Side-chain changes in an antibody Fv against a CSD domain-containing protein

The target is a CSD domain-containing protein: MTGTVKFFNESKGYGFITNDETGSDIFVHATALNGVELKEGDKVEYEEEEGRKGMVAAQVQVVD

The starting Fv, numbered sequentially along each chain: VH: EVQLVESGGGLVQPDGSLRLSCAVSGYSVTSYNPNNWIRQTPGKGLEWVASVGYKGITDYNPSVKGRITISRDGSKNTFYLQMNSLRAEDTAVYYCAKLNIIEFIEAFDVWGQGTLVTVSS VL: DIQLTQSPSSLSASVGDRVTITCRASKSLIFFGSNLLNWYQQKPGRAPKLLIYAASSLESGVPSRFSGSGSGTHFTLTISSLQPEDFATYYCQQSGGDPLTFGQGTKVEIK

Predicted complex (target, then binder):
């Protein structure tokens, strides 16, 4: 899946990605980033996986 | 069991300095959950002061920025509040607290017992 | 800053009474479908204790007589049957905007 980072709060370690096809937002936690840093507007590739409160982003990589 | 214990409060003169400590057990201060100082006065109630969180990134209430520094020491599992240029309005009970974050839900789930800071007027 | 205003500032009640406390936010606290408002109980000389998170979720170990409801800018904490240990001050707190802020408190006293 491809998306655009809506925001990422570095001090709290979480953010949201907007799916480029559906426009829906998905939660991402810093533990899913494997050291990758996210900023608002970054283009990403990610997978969905089941989290505690619904689907969350996993395997997140910045593209371009 | 998660436990936070404050120390270092006391009486200080105006324009003085004081360092508060929060000893943590049951989790690491270098984990991704932010560690916080929250203060309470009879007149103003509860006010968030500062946090140190993911990657050691700090954040401050604008009301205290420039006079107050939060820090942590992973080897002692302790975090600190260095307060400089103290004023009468800084008189409060200071709590350390853990901000628990589950996805984007945030709450202060564990608090210390508090330490009193009195700035003489 | 998001301002939280609690009502009433204080109340007197008897054991067994139903108590309702309100919290009003200056901006909506809805964040990706959740209401980012928490409730705390504080007894004199003690630290606040988390009761309710995300407006309506009961923290582990909190008695079921406590409940939270509301959405957006209007929230309530209800104690269905007040017990002697419930005489305390109650605070709402928001995490929907920076900085994190607290309501001014509602003191529940013995009638």
């Amino acid at each position: 899946m491809t998306g655009t980072v809506k925001f990422f709060n570095e001090s709290k370690g979480y953010g949201f990605i907007t799916n480029d096809e559906t426009g829906s937002d998905i939660f991402v936690h810093a533990t899913a980033l494997n050291g990758v840093e996210l900023k608002e507007g970054d283009k990403v590739e990610y997978e969905e996986e089941e989290g505690r409160k619904g689907m969350v982003a996993a395997q997140v990589q910045v593209v371009d | 069991e998660v436990q936070l214990v404050e120390s270092g409060g006391g009486l200080v003169q105006p324009d003085g300095s004081l360092r508060l400590s929060c000893a943590v057990s049951g989790y690491s201060v270098t984990s991704y959950n932010p560690n916080n100082w929250i203060r309470q006065t009879p007149g103003k109630g509860l006010e968030w002061v500062a946090s140190v969180g993911y990657k050691g990134i700090t954040d401050y209430n604008p009301s205290v920025k420039g006079r107050i520094t939060i820090s942590r020491d992973g080897s002692k599992n302790t975090f600190y509040l260095q307060m400089n240029s103290l004023r009468a309005e800084d008189t409060a009970v200071y709590y350390c607290a853990k901000l628990n974050i589950i996805e984007f839900i945030e709450a202060f789930d564990v608090w210390g017992q508090g330490t009193l800071v009195t700035v003489s007027s | 800053d998001i301002q939280l205003t609690q009502s009433p500032s204080s109340l007197s009640a008897s054991v067994g009474d139903r108590v309702t406390i309100t919290c009003r936010a200056s901006k909506s606290l809805i964040f990706f479908g959740s209401n980012l408002l928490n409730w705390y109980q504080q007894k004199p000389g003690r630290a606040p204790k988390l009761l309710i998170y995300a407006a309506s979720s009961l923290e582990s170990g909190v008695p079921s007589r406590f409940s939270g409801s509301g959405s957006g800018t209007h929230f309530t904490l209800t104690i269905s049957s007040l017990q002697p240990e419930d005489f305390a001050t109650y605070y709402c707190q928001q995490s929907g905007g920076d900085p994190l802020t607290f309501g001014q408190g509602t003191k529940v006293e013995i009638k």

All structures and binding outcomes here are computed predictions, not measurements.

The first round makes VH Ile57Ala + VH Glu103Asp + VL Leu36Gln, which is predicted to be tolerated, with no gain. In CDR-H3, the shorter VH Asp103 gives up the target's Phe27 and Lys53 but forms a salt bridge with Arg52, perhaps an even trade. VH Ala57 loses target Glu10, and VL position 36 makes no lasting contact either way. The starting Fv remains the working design.

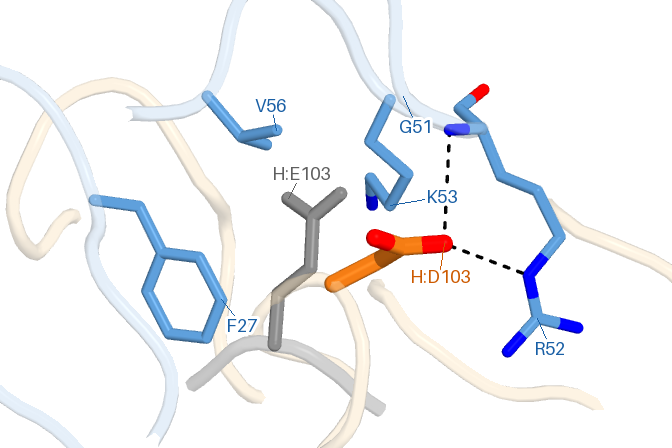
VH Glu103Asp near target Phe27, Arg52 and Lys53, with the old side chain gray, the new one orange and target residues blue. Here and below, any dashes link polar atoms that lie close in one sampled model; the description keeps to bonds found in a majority of the models.

Next, VH Tyr32Phe + VH Tyr54Leu + VL Phe32Met is also predicted to be tolerated and is not kept. VH Phe32 loses target Thr31, and VL Met32 loses Lys6 and Phe7. In CDR-H2, VH Leu54 sheds the ring's contacts but retains the backbone hydrogen bond with target Ser11, which needs no particular side chain.

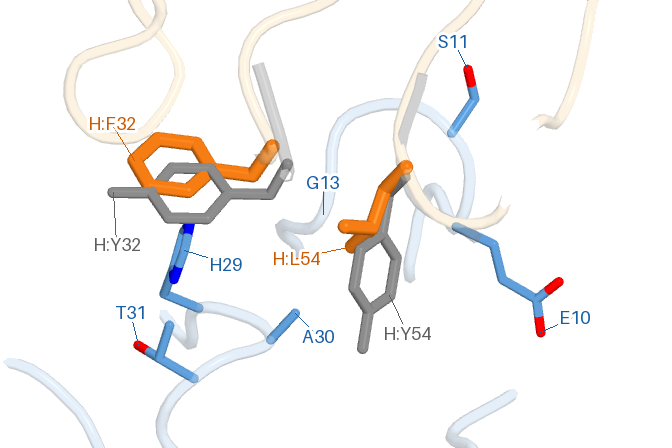
VH Tyr54Leu and VH Tyr32Phe with target Glu10, Ser11, His29, Ala30 and Thr31.

VH Glu103Phe alone leaves predicted binding about level. The hydrogen bonds to the backbone of target Arg52 and Lys53 disappear, while the ring lies against Phe27, Lys53 and Val56. Nonpolar packing may compensate for the lost bonds. The glutamate stays.

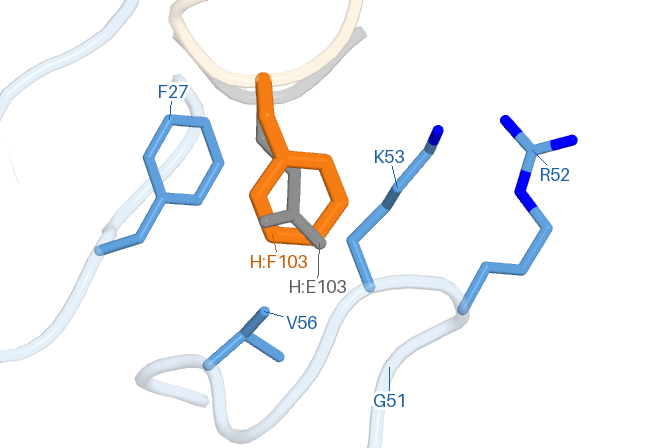
VH Glu103Phe among target Phe27, Arg52, Lys53 and Val56.

Trimming CDR-H2 with VH Ile57Val is predicted to be tolerated. Valine still touches target Glu10 and Ser11, so the extra carbon of isoleucine seems to matter little. The working design is unchanged.

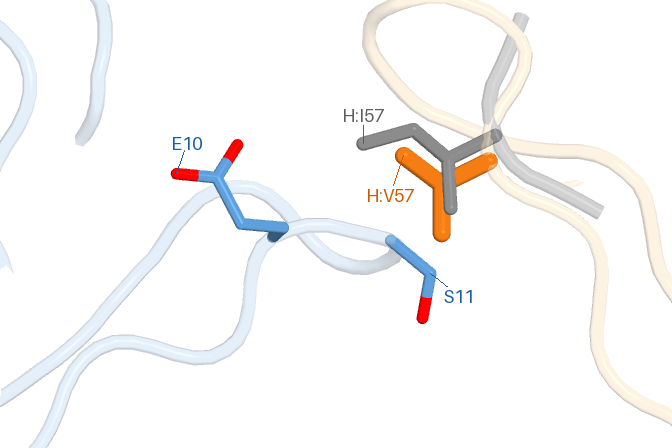
VH Ile57Val beside target Glu10 and Ser11.

VL Leu100Tyr, in CDR-L3, is predicted to be advantageous. Leucine only grazes target Lys12, whereas tyrosine hydrogen-bonds to it. That lysine already forms salt bridges with VH Glu106 and VL Asp98, and another polar partner plausibly suits its charged tip. VH Lys55 also gains a salt bridge with target Glu10. This variant becomes the working design.

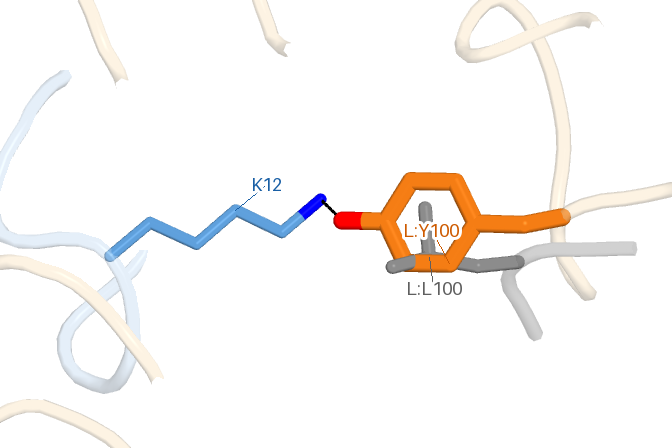
VL Leu100Tyr with target Lys12.

The combination VH Ile57Arg + VH Ile101Met + VH Ile102Leu is predicted to be damaging and is dropped. VH Arg57 adds a salt bridge with target Glu10, but VH Met101 loses Lys12, and VH Leu102 moves from Arg52 to His29 and Thr31. The neighboring VH Glu103 loses some of its hold too, suggesting that CDR-H3 sits less well.

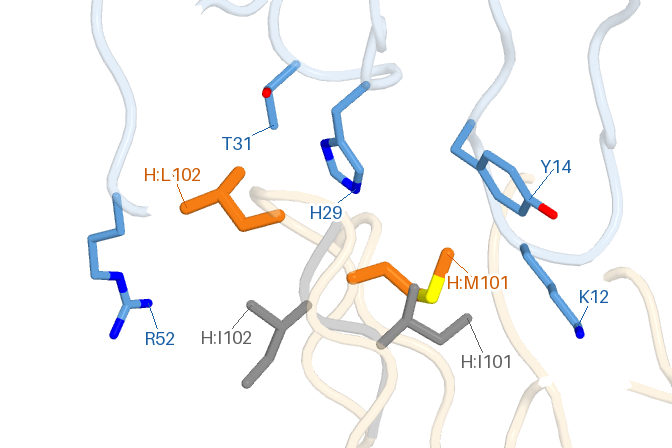
VH Ile101Met and VH Ile102Leu with target Lys12, Tyr14, His29, Thr31 and Arg52.

With VH Lys55Ser + VH Ile102Tyr + VH Glu103Val, the prediction is again damaging. Serine cannot form the salt bridge to target Glu10, and valine's side chain cannot hydrogen-bond to the backbone of Arg52 and Lys53. The modelled complex is too uncertain to show new contacts, and the variant is set aside.

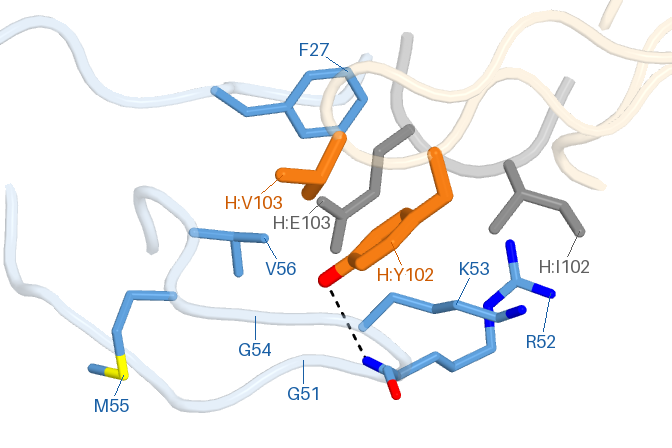
VH Glu103Val and VH Ile102Tyr near target Phe27, Arg52, Lys53 and Val56.

The pair VH Glu106Asp + VL Phe32Trp is predicted to be damaging and is not adopted. VH Asp106 keeps the salt bridge with target Lys12 but loses the hydrogen bond to Tyr14, probably for lack of reach. In CDR-L1, the larger VL Trp32 loses target Asp25. Either change could be responsible.

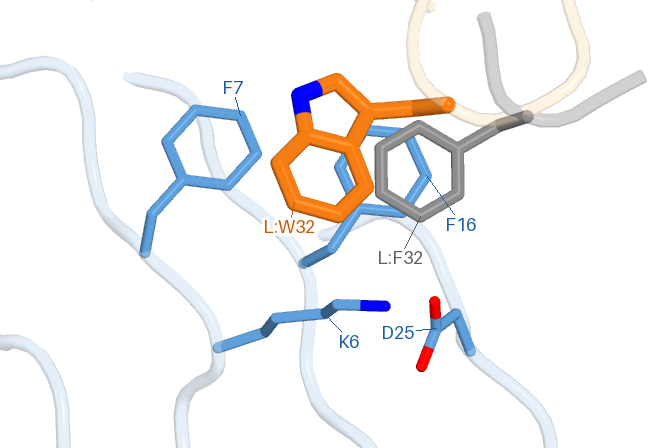
VL Phe32Trp against target Lys6, Phe7, Phe16 and Asp25.

Tried alone, VL Phe32Leu is predicted to be damaging. Phenylalanine spans target Lys6, Phe7, Phe16 and Asp25, while leucine reaches only Phe16. A flat ring probably covers this partly aromatic patch better than a short branched chain, and it stays in the working design.

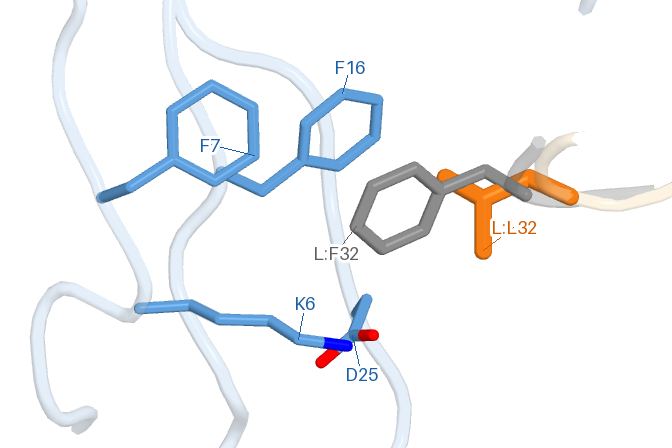
VL Phe32Leu beside target Lys6, Phe7, Phe16 and Asp25.

Three CDR-H3 changes, VH Ile102Gln + VH Ile105Tyr + VH Glu106Tyr, are together predicted to be damaging and are discarded. They replace two isoleucines resting on target Arg52 and Lys53 and remove a charge that pairs with Lys12. No reliable placement emerges, so the lost salt bridge is only a possible cause.

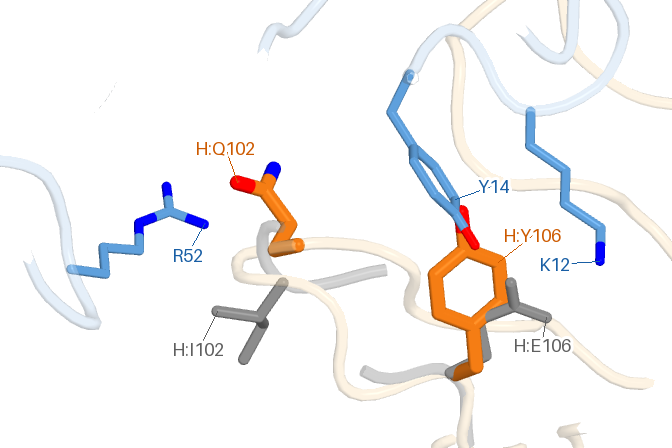
VH Glu106Tyr and VH Ile102Gln, laid onto the earlier design's pose, with target Lys12, Tyr14 and Arg52.

The next round, VH Phe104Gly + VL Ser57Asp, is predicted to be strongly advantageous. VH Phe104 packs against target Tyr14, Phe16 and Phe27, which glycine hardly meets. However, VH Glu103 now reaches target Gly51 and Val56, and VL Phe31 reaches Tyr14. Removing the ring may let its neighbors settle closer. VL position 57, in CDR-L2, has no consistent contact before or after, though a negative charge could complement the target's basic residues from a distance. The two effects cannot be separated, and both changes enter the working design.

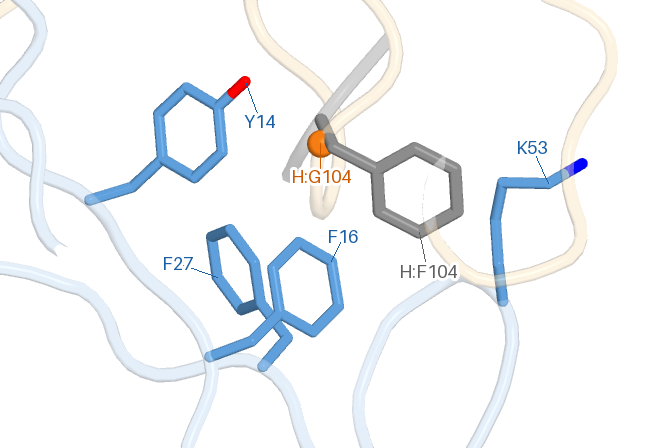
VH Phe104Gly with target Tyr14, Phe16, Phe27 and Lys53.

VH Tyr32Asp + VH Glu103Asp + VH Glu106His is predicted to be severely damaging and is rejected. It removes the CDR-H1 ring lying on target His29, Ala30 and Thr31, shortens one interface glutamate, and replaces the other, which engages Lys12 and Tyr14. The new arrangement cannot be modelled with confidence, so no single change can be blamed.

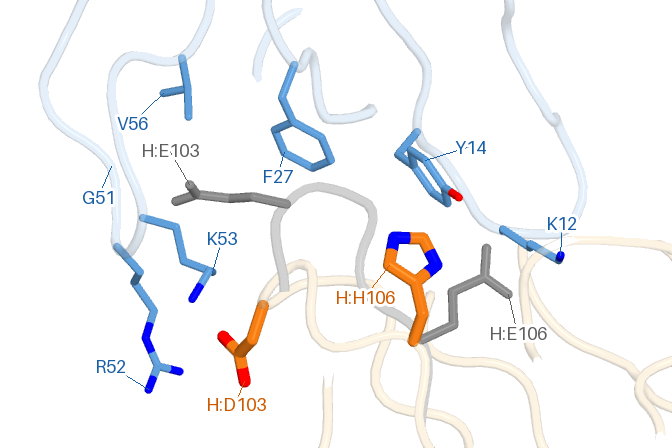
VH Glu103Asp and VH Glu106His, laid onto the earlier design's pose, with target Lys12, Tyr14, Phe27, Arg52 and Lys53.

For VH Tyr54Gln + VH Glu103Asp + VL Phe32Val, the predicted damage is also large, and none is kept. VH Asp103 loses target Gly51, Arg52 and Val56, VL Val32 loses Lys6 and Phe7, and VH Gln54 loses Ala30. The same aspartate belongs to a tolerated set in the first round, so its cost may depend on the surrounding residues.

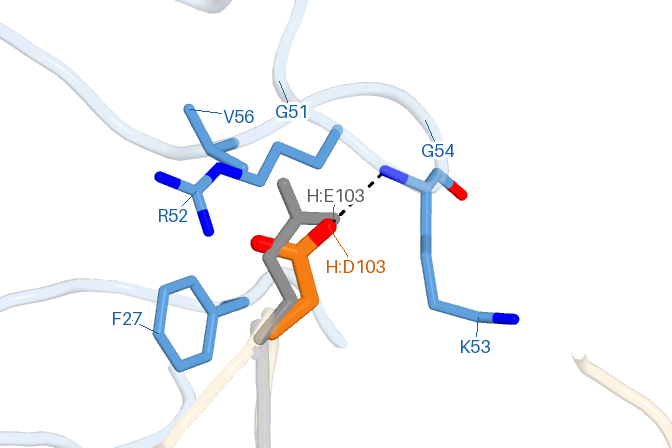
VH Glu103Asp among target Phe27, Gly51, Arg52, Lys53 and Val56.

VH Ile57Val + VH Glu103Lys is predicted to be highly damaging and is abandoned. VH Lys103 brings a positive charge beside target Arg52 and Lys53, and loses Gly51, Arg52 and Val56. VH Val57 loses target Glu10, but this change is tolerated alone in an earlier design, making the charge reversal the likelier cause.

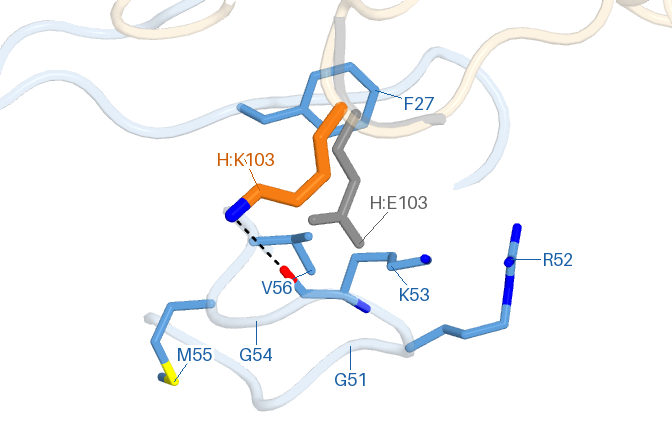
VH Glu103Lys near target Phe27, Arg52, Lys53 and Val56.

On its own, VL Phe32Trp is predicted to be damaging. Tryptophan touches the same four target residues as phenylalanine, so the contacts do not explain the result. The double ring may simply fit less comfortably. The working design keeps phenylalanine.

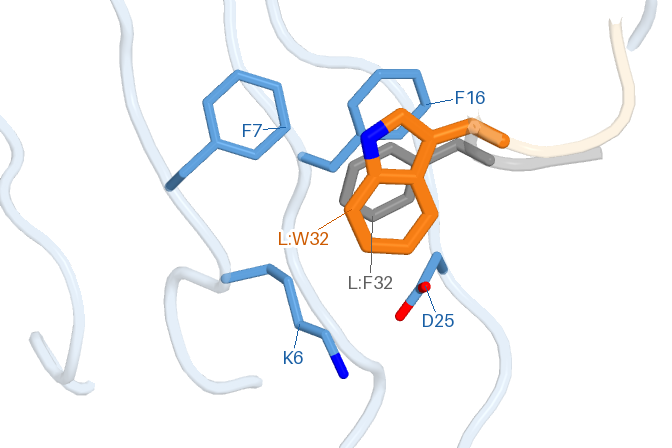
VL Phe32Trp with target Lys6, Phe7, Phe16 and Asp25.

The set VH Tyr54Val + VH Ala107Tyr + VL Phe32Tyr is predicted to be advantageous. VH Val54 preserves the backbone bond with target Ser11 and trades Ala30 for Lys12. VL Tyr32 keeps all four contacts with a single ring, adding a hydroxyl that may suit the polar edge formed by target Lys6 and Asp25. VH position 107 makes no stable contact as either residue. The source of the gain is unresolved, and all three join the working design.

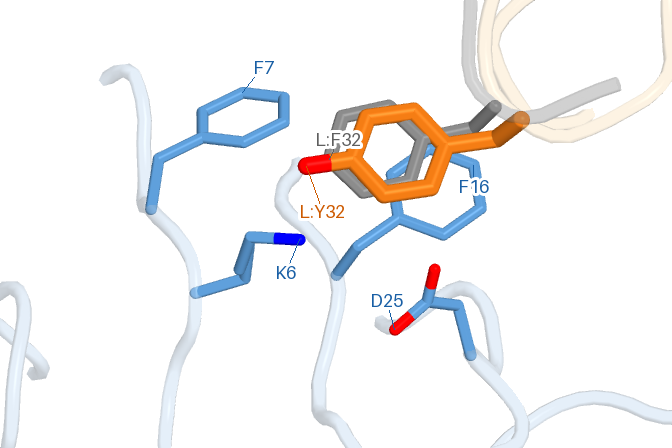
VL Phe32Tyr against target Lys6, Phe7, Phe16 and Asp25.

Pairing VH Pro34Glu + VH Glu103Tyr is predicted to be very damaging, and neither is retained. VH Tyr103 keeps the backbone hydrogen bonds and adds one to target Gly54, but gives up packing on Gly51 and Arg52. VH Glu34 touches target Lys12, as proline does, without forming a salt bridge. Losing the charge at VH 103 or proline's rigidity in CDR-H1 could outweigh the added bond.

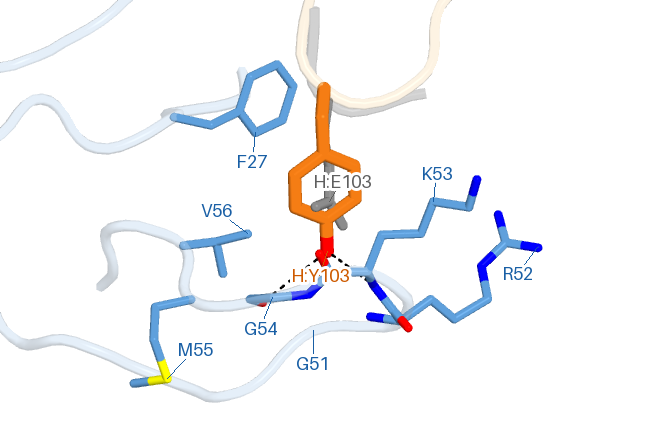
VH Glu103Tyr with target Phe27, Arg52, Lys53, Gly54 and Val56.

VH Glu103Leu + VH Gly104Val + VH Glu106Trp is predicted to be severely damaging and is not carried forward. It strips both negative charges from CDR-H3 and restores bulk between them, opposite the target's aromatic residues. Both may hurt, but the modelled position is too doubtful to tell.

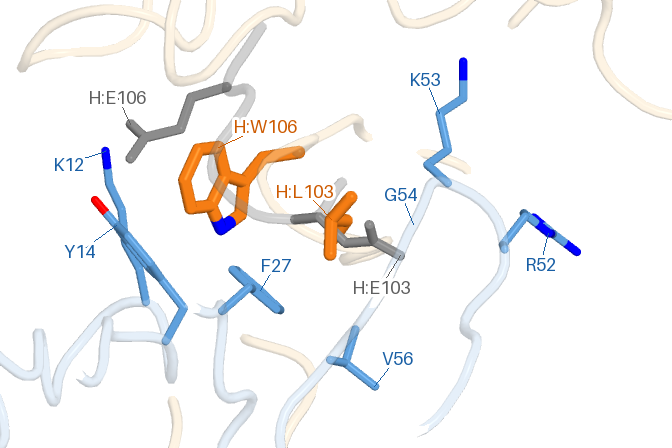
VH Glu103Leu and VH Glu106Trp near target Lys12, Tyr14, Phe27, Arg52 and Lys53.

The best design overall carries VH Tyr54Val + VH Phe104Gly + VH Ala107Tyr + VL Phe32Tyr + VL Ser57Asp + VL Leu100Tyr. It has a confidently modelled interface and is predicted to bind far better than the starting Fv.

Its sequence is: VH: EVQLVESGGGLVQPDGSLRLSCAVSGYSVTSYNPNNWIRQTPGKGLEWVASVGVKGITDYNPSVKGRITISRDGSKNTFYLQMNSLRAEDTAVYYCAKLNIIEGIEYFDVWGQGTLVTVSS VL: DIQLTQSPSSLSASVGDRVTITCRASKSLIFYGSNLLNWYQQKPGRAPKLLIYAASDLESGVPSRFSGSGSGTHFTLTISSLQPEDFATYYCQQSGGDPYTFGQGTKVEIK

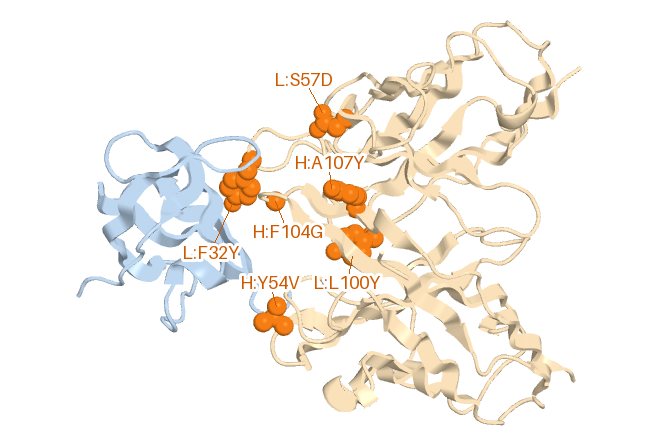
The whole final complex, with the target pale blue, the Fv pale orange and side chains that differ from the start as orange spheres.

Against this target, the predictions favor polar partners for its basic residues. VH Glu106 bridges target Lys12 and Tyr14, and VL Tyr100 adds a hydrogen bond to Lys12, the only gain traced to a single change. VH Glu103 holds the backbone of target Arg52 and Lys53, flanked by isoleucines at VH 102 and 105. Phenylalanine is tolerated at VH 103 early on, but every later variant replacing that glutamate fares worse, always alongside other changes.

On the target's aromatic face, the predictions favor a single ring, phenylalanine or tyrosine, at VL 32, and glycine at VH 104, at least together with VL Asp57. CDR-H2 accepts varied side chains at VH 54 and 57, with the backbone bond to target Ser11 a recurring feature and VH Lys55 pairing with Glu10 and Glu37. They disfavor leucine or tryptophan at VL 32 and, less certainly, a positive charge at VH 103 or any replacement of VH Glu106.